Engineer: The target is a bacterial gamma-butyrobetaine hydroxylase-like N-terminal domain-containing protein, and the binder is a nanobody.

Target sequence: MAKPSTIQLIGTELCIIWDDGSESYFPAEFLRTHSPSAQNIGEKDIFGNQYGGTGPKEFPGVTIVGWDLVGNYAIRPNFSDGHSSGLFSWEYLKGLEAKL

Starting nanobody: DVQLVESGGGLVQPGGSLRLSCAASGFTVIDYNMGWFRQAPGKEREFIGAITAGDQIKYYAISERGRFTISRDNSKNTLYLQMNSLRPEDTAVYYCAADVSSSSASTRAEAWDYWGQGTLVTVSS

Folding the sequences together gives this model.
């Protein structure tokens, strides 16, 4: 199970150095787009129909202004547009790397 | 009783380095989230970085390619802040803080329970 050893902002990117020494760099806009909040991604019914998640899908110029670490399993970034409801687990972040 | 005592501040020239110490008593530093903040005149207290309980994660809100590095010496029950390539903009009172009431580590000052008295760092020629 991946676990971060260091988390820091470098420019507009969230840099995570993992416990195996590997590094991930997540642009703030990318994280905002993939925020796993109900407001951002909504819910799906049993037929795959999307409900909620009606806000913007692109967030140009957004930055990360802070965060909270939640337990030992996740980070909740505070974005410059006021969004702070997305809980990014370490597993979720590792899955997002493939989309960079 | 819990106490945090910062030391190591002073006057330094631009480009210089300082190592700040935060000696803790009344608790064991490895058991809690420990962090550094600073406050320049006329500004709000600004988060620098922290290390979570058990030395599991270091995190930094202010990063300029590792100019500031947090470390902990558990045998001395002391938290450190190594500051390199100092600039006049780094002039501030530097505070050590402990978060003992929450499992969440935060960049917000309001989330931190115990504070030291602060140590002044002045970067000036």
């Amino acid at each position: 199970m991946a676990k971060p050893s260091t988390i820091q902002l470098i420019g507009t990117e969230l840099c995570i150095i993992w416990d195996d020494g590997s590094e991930s760099y997540f642009p703030a806009e990318f994280l905002r787009t993939h925020s796993p909040s109900a407001q951002n991604i909504g819910e799906k019914d049993i037929f795959g129909n999307q409900y909620g998640g009606t806000g913007p899908k692109e967030f140009p110029g957004v930055t990360i202004v802070g965060w909270d670490l939640v337990g030992n399993y996740a980070i909740r970034p505070n974005f410059s547009d006021g969004h702070s409801s997305g809980l990014f687990s370490w597993e979720y972040l590792k899955g997002l790397e493939a989309k960079l | 009783d819990v106490q945090l005592v910062e030391s190591g501040g002073g006057l330094v020239q631009p480009g210089g380095s300082l190592r700040l110490s935060c000696a803790a008593s009344g608790f064991t530093v490895i058991d809690y989230n420990m962090g550094w903040f600073r406050q320049a005149p006329g500004k709000e207290r600004e988060f620098i970085g922290a290390i979570t309980a058990g030395d599991q994660i270091k995190y930094y809100a202010i990063s300029e390619r590792g100019r500031f590095t947090i470390s902990r010496d558990n045998s001395k029950n002391t938290l450190y802040l190594q500051m390199n390539s100092l600039r006049p903009e780094d002039t501030a009172v530097y505070y050590c803080a402990a978060d003992v009431s929450s499992s969440s580590a935060s960049t917000r000052a309001e989330a931190w329970d115990y504070w030291g008295q602060g140590t002044l760092v002045t970067v000036s020629s």

Where do they meet?

Analyst: Mostly along the target's strands. Every structure and binding effect here is a computed judgement about a modelled interface, not a measurement. Numbering is sequential along each chain, with no antibody scheme. The binder's CDR2 and adjoining framework lie along target Lys3 to Gln8, while CDR3 follows target Gly66 to Leu69. Both stretches make backbone hydrogen bonds.

Engineer: Assume S104T and S106R are introduced in CDR3. Is binding predicted to drop?

Analyst: No, it is predicted to stay about level. Binder Ser104 hydrogen-bonds to the backbone of target Leu69, and binder Ser106 to target Asp68. Both replacements rest against Asp68 instead, so packing may offset the lost bonds. The starting design remains the running best.

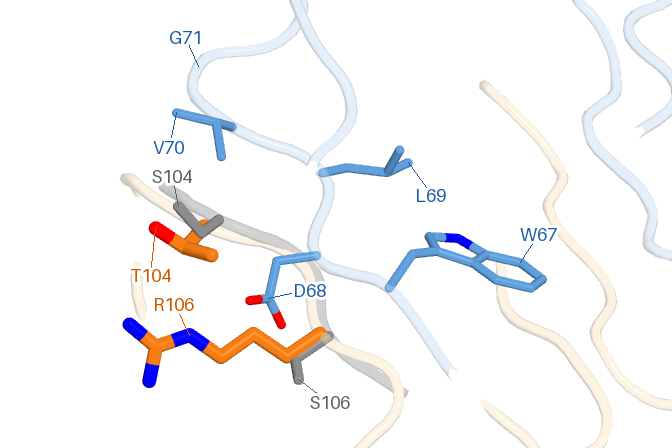
S106R and S104T near target Asp68 and Leu69, with old side chains gray, new ones orange and target residues blue. Only one of the repeated predictions is pictured each time, with dashes for its possible hydrogen bonds; some don't hold up in repeat predictions, and the text doesn't count them.

Engineer: Rate S103D: helps, hurts, or neutral?

Analyst: It helps predicted binding and is carried forward. In CDR3, Ser103 only grazes target Leu69 and Gly71, whereas Asp103 makes a backbone-to-backbone hydrogen bond with Gly71. Since that bond uses the main chain, the benefit may come from loop shape more than charge.

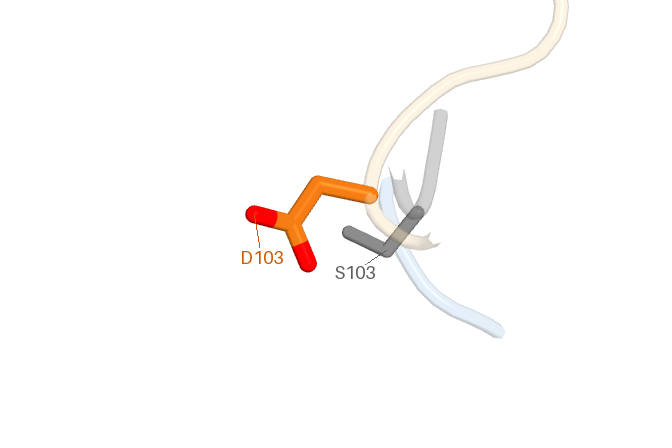
S103D, with no target residue close enough to be drawn.

Engineer: Characterise the binding outcome of S104H with T107R.

Analyst: Severely impaired binding is predicted, so neither is kept. Binder Ser104 now has little contact, but Thr107 sits against target Gly66 and Trp67 and bonds to the Trp67 backbone through both main chain and side chain. The variant cannot be placed reliably. Losing that short hydroxyl-bearing side chain is a plausible cause, though the mutations are not separated.

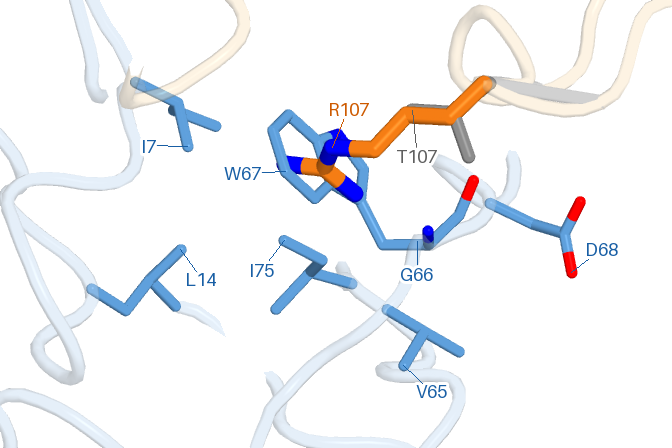
T107R laid onto the earlier design's pose, near target Gly66, Trp67 and Asp68.

Engineer: Do Q56G and A105V make this a better or a worse binder?

Analyst: A far worse one, by prediction. Gln56 in CDR2 brushes target Pro4, Ser5 and Asn72, and Ala105 in CDR3 pairs its backbone with target Leu69. The variant has no dependable bound arrangement. Glycine might loosen CDR2, or branched valine might crowd the backbone pairing.

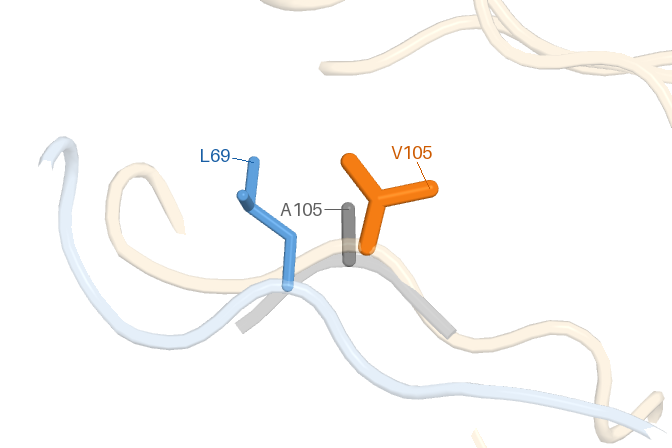
A105V beside target Leu69.

Engineer: Is the S106W variant worse at binding than the running best?

Analyst: Yes, it is predicted to be much worse. Binder Ser106 hydrogen-bonds to target Asp68, and with tryptophan the complex is too uncertain to read. Flexible arginine is tolerated here alongside S104T, so the likely trouble is the rigid bulk of the ring.

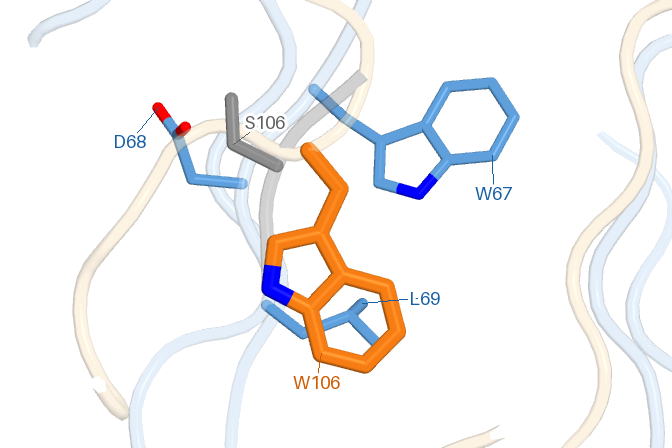
S106W laid onto the earlier design's pose, beside target Trp67, Asp68 and Leu69.

Engineer: Is a variant with K58T, S104L and T107L going to bind worse?

Analyst: Yes, far worse in the prediction, with no trustworthy placement. In the running best, Lys58 pairs its backbone with target Ser5 and Ile7, Ser104 is peripheral, and Thr107 bonds to target Trp67. Leucine cannot replace threonine's hydroxyl, which may matter, but this trial cannot assign blame.

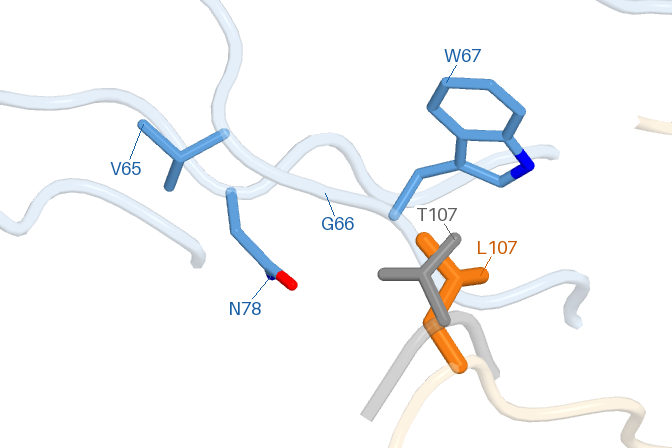
T107L near target Val65, Gly66, Trp67 and Asn78.

Engineer: Suppose S106K and R108Y go in together. Is binding predicted to drop?

Analyst: Yes, it is predicted to drop. Both original binder residues engage target Asp68, Ser106 by a hydrogen bond and Arg108 by a salt bridge. The new contacts are unclear because the binder's position is uncertain. Replacing both partners of that carboxylate probably leaves it poorly satisfied.

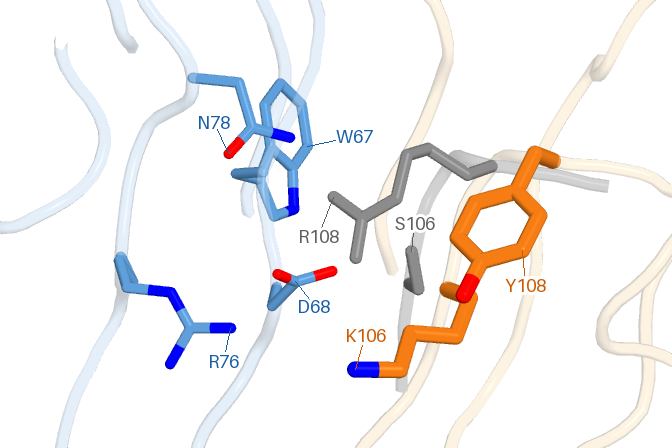
S106K and R108Y near target Trp67, Asp68, Arg76 and Asn78.

Engineer: Rate S101D with R108K: helps, hurts, or neutral?

Analyst: The pair helps computed binding, and both join the running best. Binder Lys108 preserves the salt bridge to target Asp68, while CDR3 position 101 has no persistent target contact before or after. The contacts at these positions do not explain the gain.

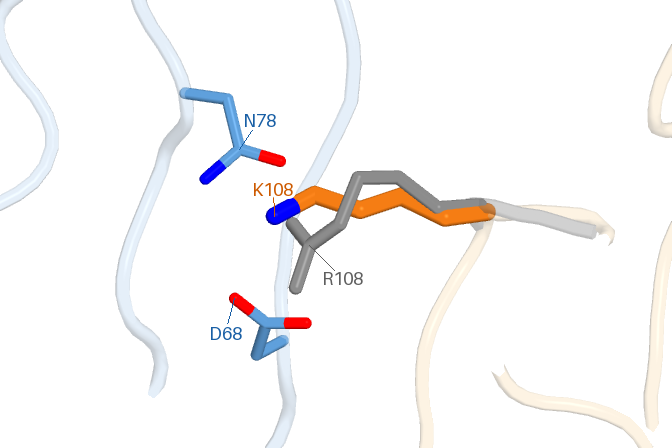
R108K beside target Asp68 and Asn78.

Engineer: Characterise the outcome of V100D with K108R.

Analyst: Predicted binding is essentially unchanged, so the running best stands. Binder position 100 stays off the interface, and Arg108 bridges to target Asp68 as lysine does. A hydrogen bond that the running best makes from Ser104 to the target Leu69 backbone disappears, at no evident net cost.

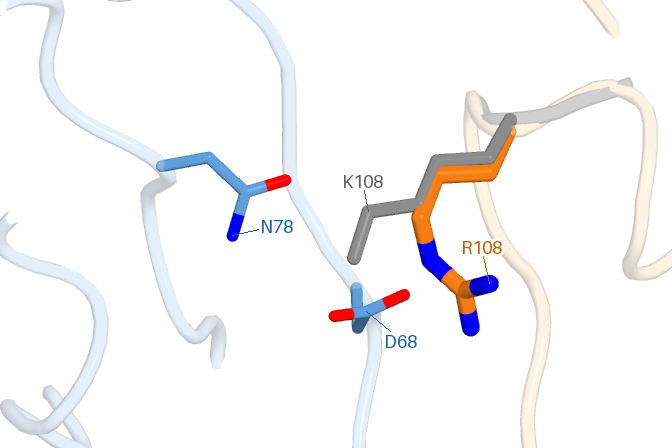
K108R beside target Asp68 and Asn78.

Engineer: Do Q56N, K58H and T107F give a better or a worse binder?

Analyst: A worse binder, as modelled. Binder Asn56 remains marginal, and His58 keeps the backbone pairing while touching target Thr6. Phe107 still lies against target Gly66 and Trp67 but lacks threonine's hydrogen bonds, a possible cause. Binder Asp55 gains contact with target Lys3, but Ile57 loses target Leu69 and Tyr59 loses target Trp67.

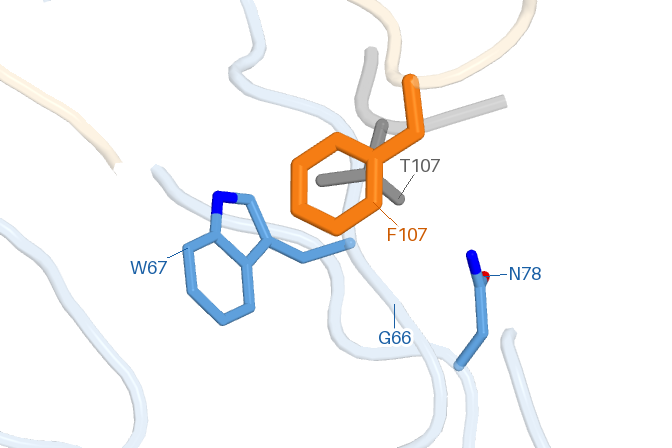
T107F near target Gly66, Trp67 and Asn78.

Engineer: Is the variant with Q56G and K58L worse than the running best?

Analyst: Yes, its predicted binding is worse. Binder Gly56 only skims target Ser5, while Leu58 retains the backbone bonds and adds contact with target Thr6. Binder Ile57, between them, again loses target Leu69, suggesting that CDR2 sits less snugly.

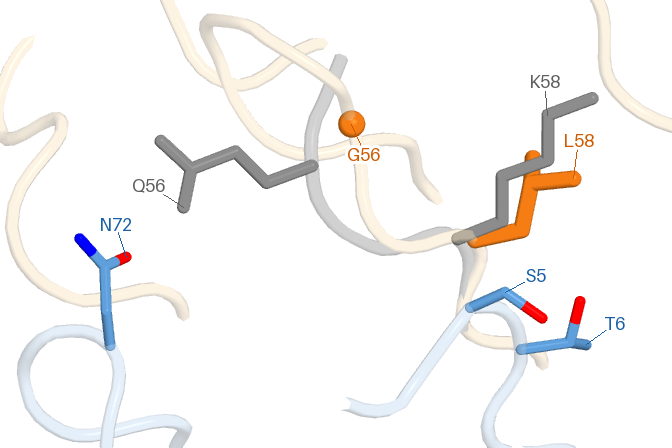
K58L and Q56G near target Ser5, Thr6 and Asn72.

Engineer: Is K58L with V100T and K108R going to bind worse?

Analyst: No, it is expected to bind about equally, and is not adopted. Binder Leu58 again keeps its backbone bonds and meets target Thr6, Thr100 makes no lasting contact, and Ala61 reaches target Trp67. Binder Arg108 holds target Asp68 but approaches the like-charged target Arg76. Tolerance of leucine here casts suspicion on Q56G in the previous trial, without isolating it.

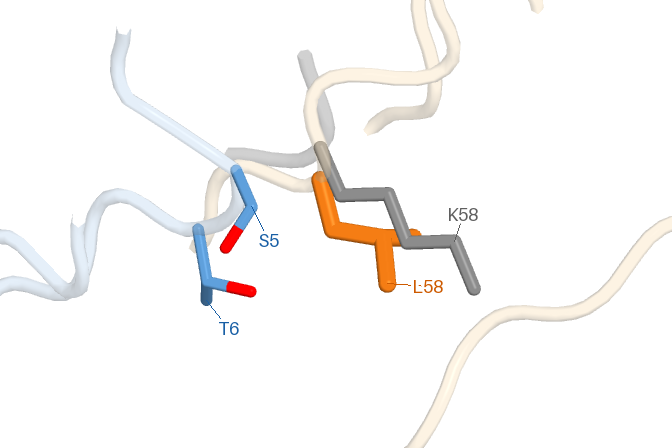
K58L beside target Ser5 and Thr6.

Engineer: Assume K108R is introduced alone. Is binding predicted to drop?

Analyst: No, it is predicted to stay level, so Lys108 remains. Either side chain forms the salt bridge with target Asp68, suggesting that positive charge matters more here than the group carrying it.

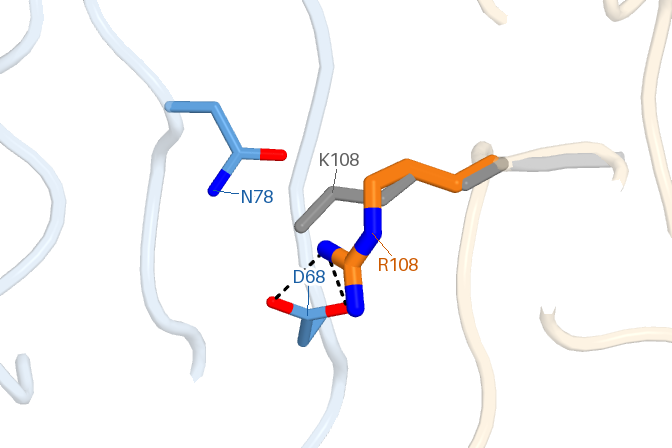
K108R with target Asp68 and Asn78.

Engineer: Rate T107H: helps, hurts, or neutral?

Analyst: It hurts predicted binding. Binder His107 still contacts target Gly66 and Trp67, bonds to the Trp67 backbone through its side chain, and adds a hydrogen bond to target Asn78. However, the main-chain pairing with Trp67 goes, and binder Ile57 and Ser104 lose their hold on target Leu69. The larger ring seems to disturb the close fit that threonine allows.

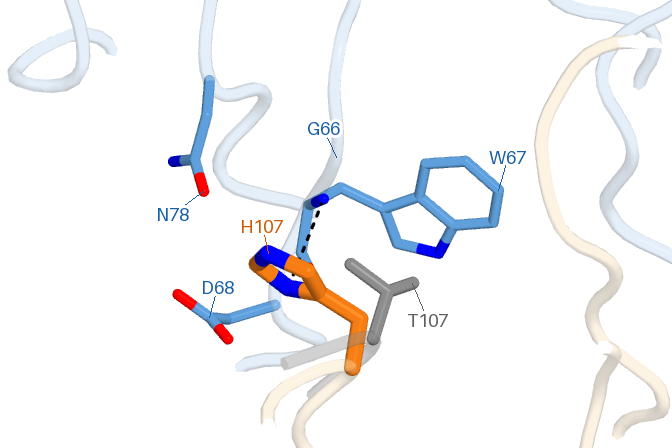
T107H near target Gly66, Trp67, Asp68 and Asn78.

Engineer: Characterise the outcome of I30Y, K108R and W112F together.

Analyst: Greatly improved binding is predicted, and all are carried forward. Binder Arg108 keeps the bridge to target Asp68. Neither position 30 in CDR1 nor 112 in CDR3 steadily touches the target, before or after. Binder Gln56 gains a hydrogen bond to target Lys3, while Ser104 loses its bond to target Leu69. Since K108R alone is neutral, I30Y, W112F or both probably contribute, perhaps by shaping the loops, though the contacts do not show how.

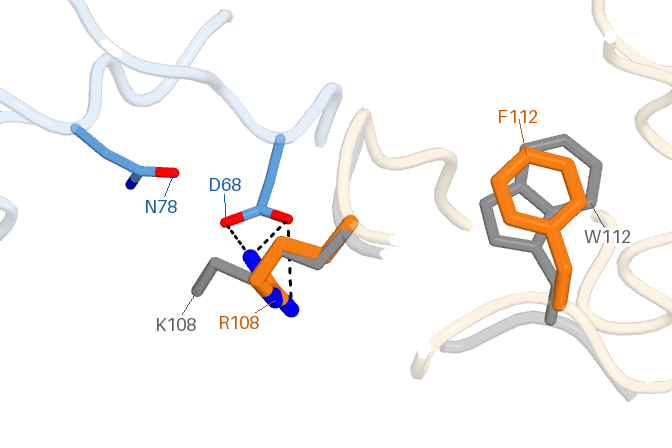
K108R and W112F, with target Asp68 and Asn78.

Engineer: Do S104R and S106G make a better or a worse binder?

Analyst: A worse one in the prediction, so neither is kept. Binder Ser104 only brushes target Leu69, whereas Arg104 brings positive charge near target Arg76. Binder Gly106 gives up serine's hydrogen bond to target Asp68, leaving faint contact. Repulsion and the lost bond could each contribute.

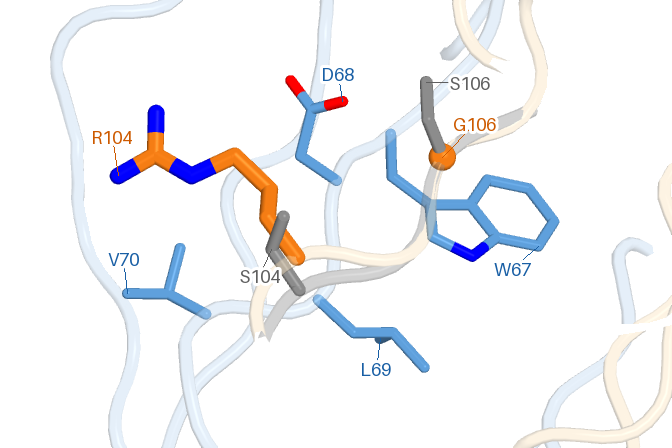
S104R and S106G near target Trp67, Asp68, Leu69 and Val70.

Engineer: Is the V100D variant worse at binding than the running best?

Analyst: No, it is predicted to be roughly equivalent, and valine stays. Neither residue at binder position 100 makes sustained target contact, which may be why the added charge matters little.

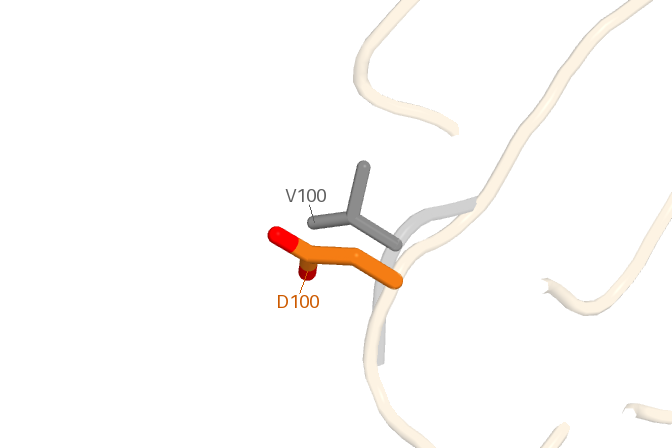
V100D, with no target residue near enough to be drawn.

Engineer: Which design ranks highest overall?

Analyst: The one carrying I30Y, S101D, S103D and W112F, with position 108 back at arginine. Its predicted binding is far better than the start's, and its interface is modelled with confidence.

Its sequence: DVQLVESGGGLVQPGGSLRLSCAASGFTVYDYNMGWFRQAPGKEREFIGAITAGDQIKYYAISERGRFTISRDNSKNTLYLQMNSLRPEDTAVYYCAADVDSDSASTRAEAFDYWGQGTLVTVSS

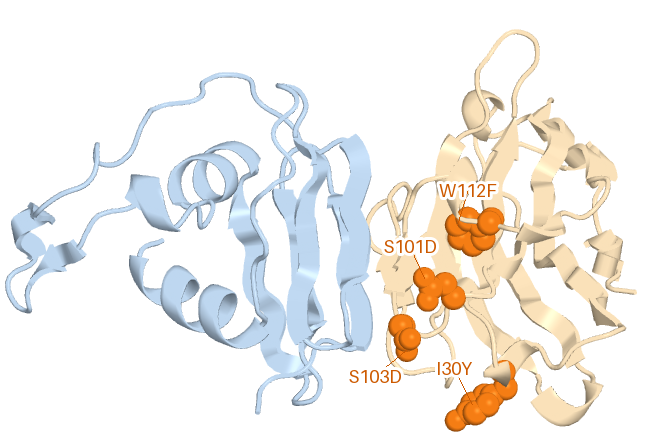
The whole final complex, with the target pale blue, the binder pale orange and side chains that differ from the start as orange spheres.

Engineer: What does this target want from a binder?

Analyst: The predictions favor close backbone pairing along both stretches of the site. On one side, binder Lys58 pairs with target Ser5 and Ile7, and Tyr60 with target Ile7 and Leu9. Position 58 can accept leucine. Hydrophobic Ile57 and aromatic Tyr59 cover target Ile7 and Leu69, and polar Gln56 reaches target Lys3. Framework Ala61, Ser63 and Arg65 meet target Trp67, Gln8 and Ile10, respectively.

In CDR3, the backbones of Asp103, Ala105 and Thr107 pair with target Gly71, Leu69 and Trp67. The predictions favor small alanine at 105 and compact, hydroxyl-bearing threonine at 107, with serine at 106 and either lysine or arginine at 108 to engage target Asp68.

They disfavor tryptophan at binder position 106 and histidine at 107. Other large residues at 107, glycine at 56 and arginine at 104 also look risky, though that evidence comes from combined mutations. Positions off the interface can matter too, and an added side-chain contact may not repay the loss of backbone pairing.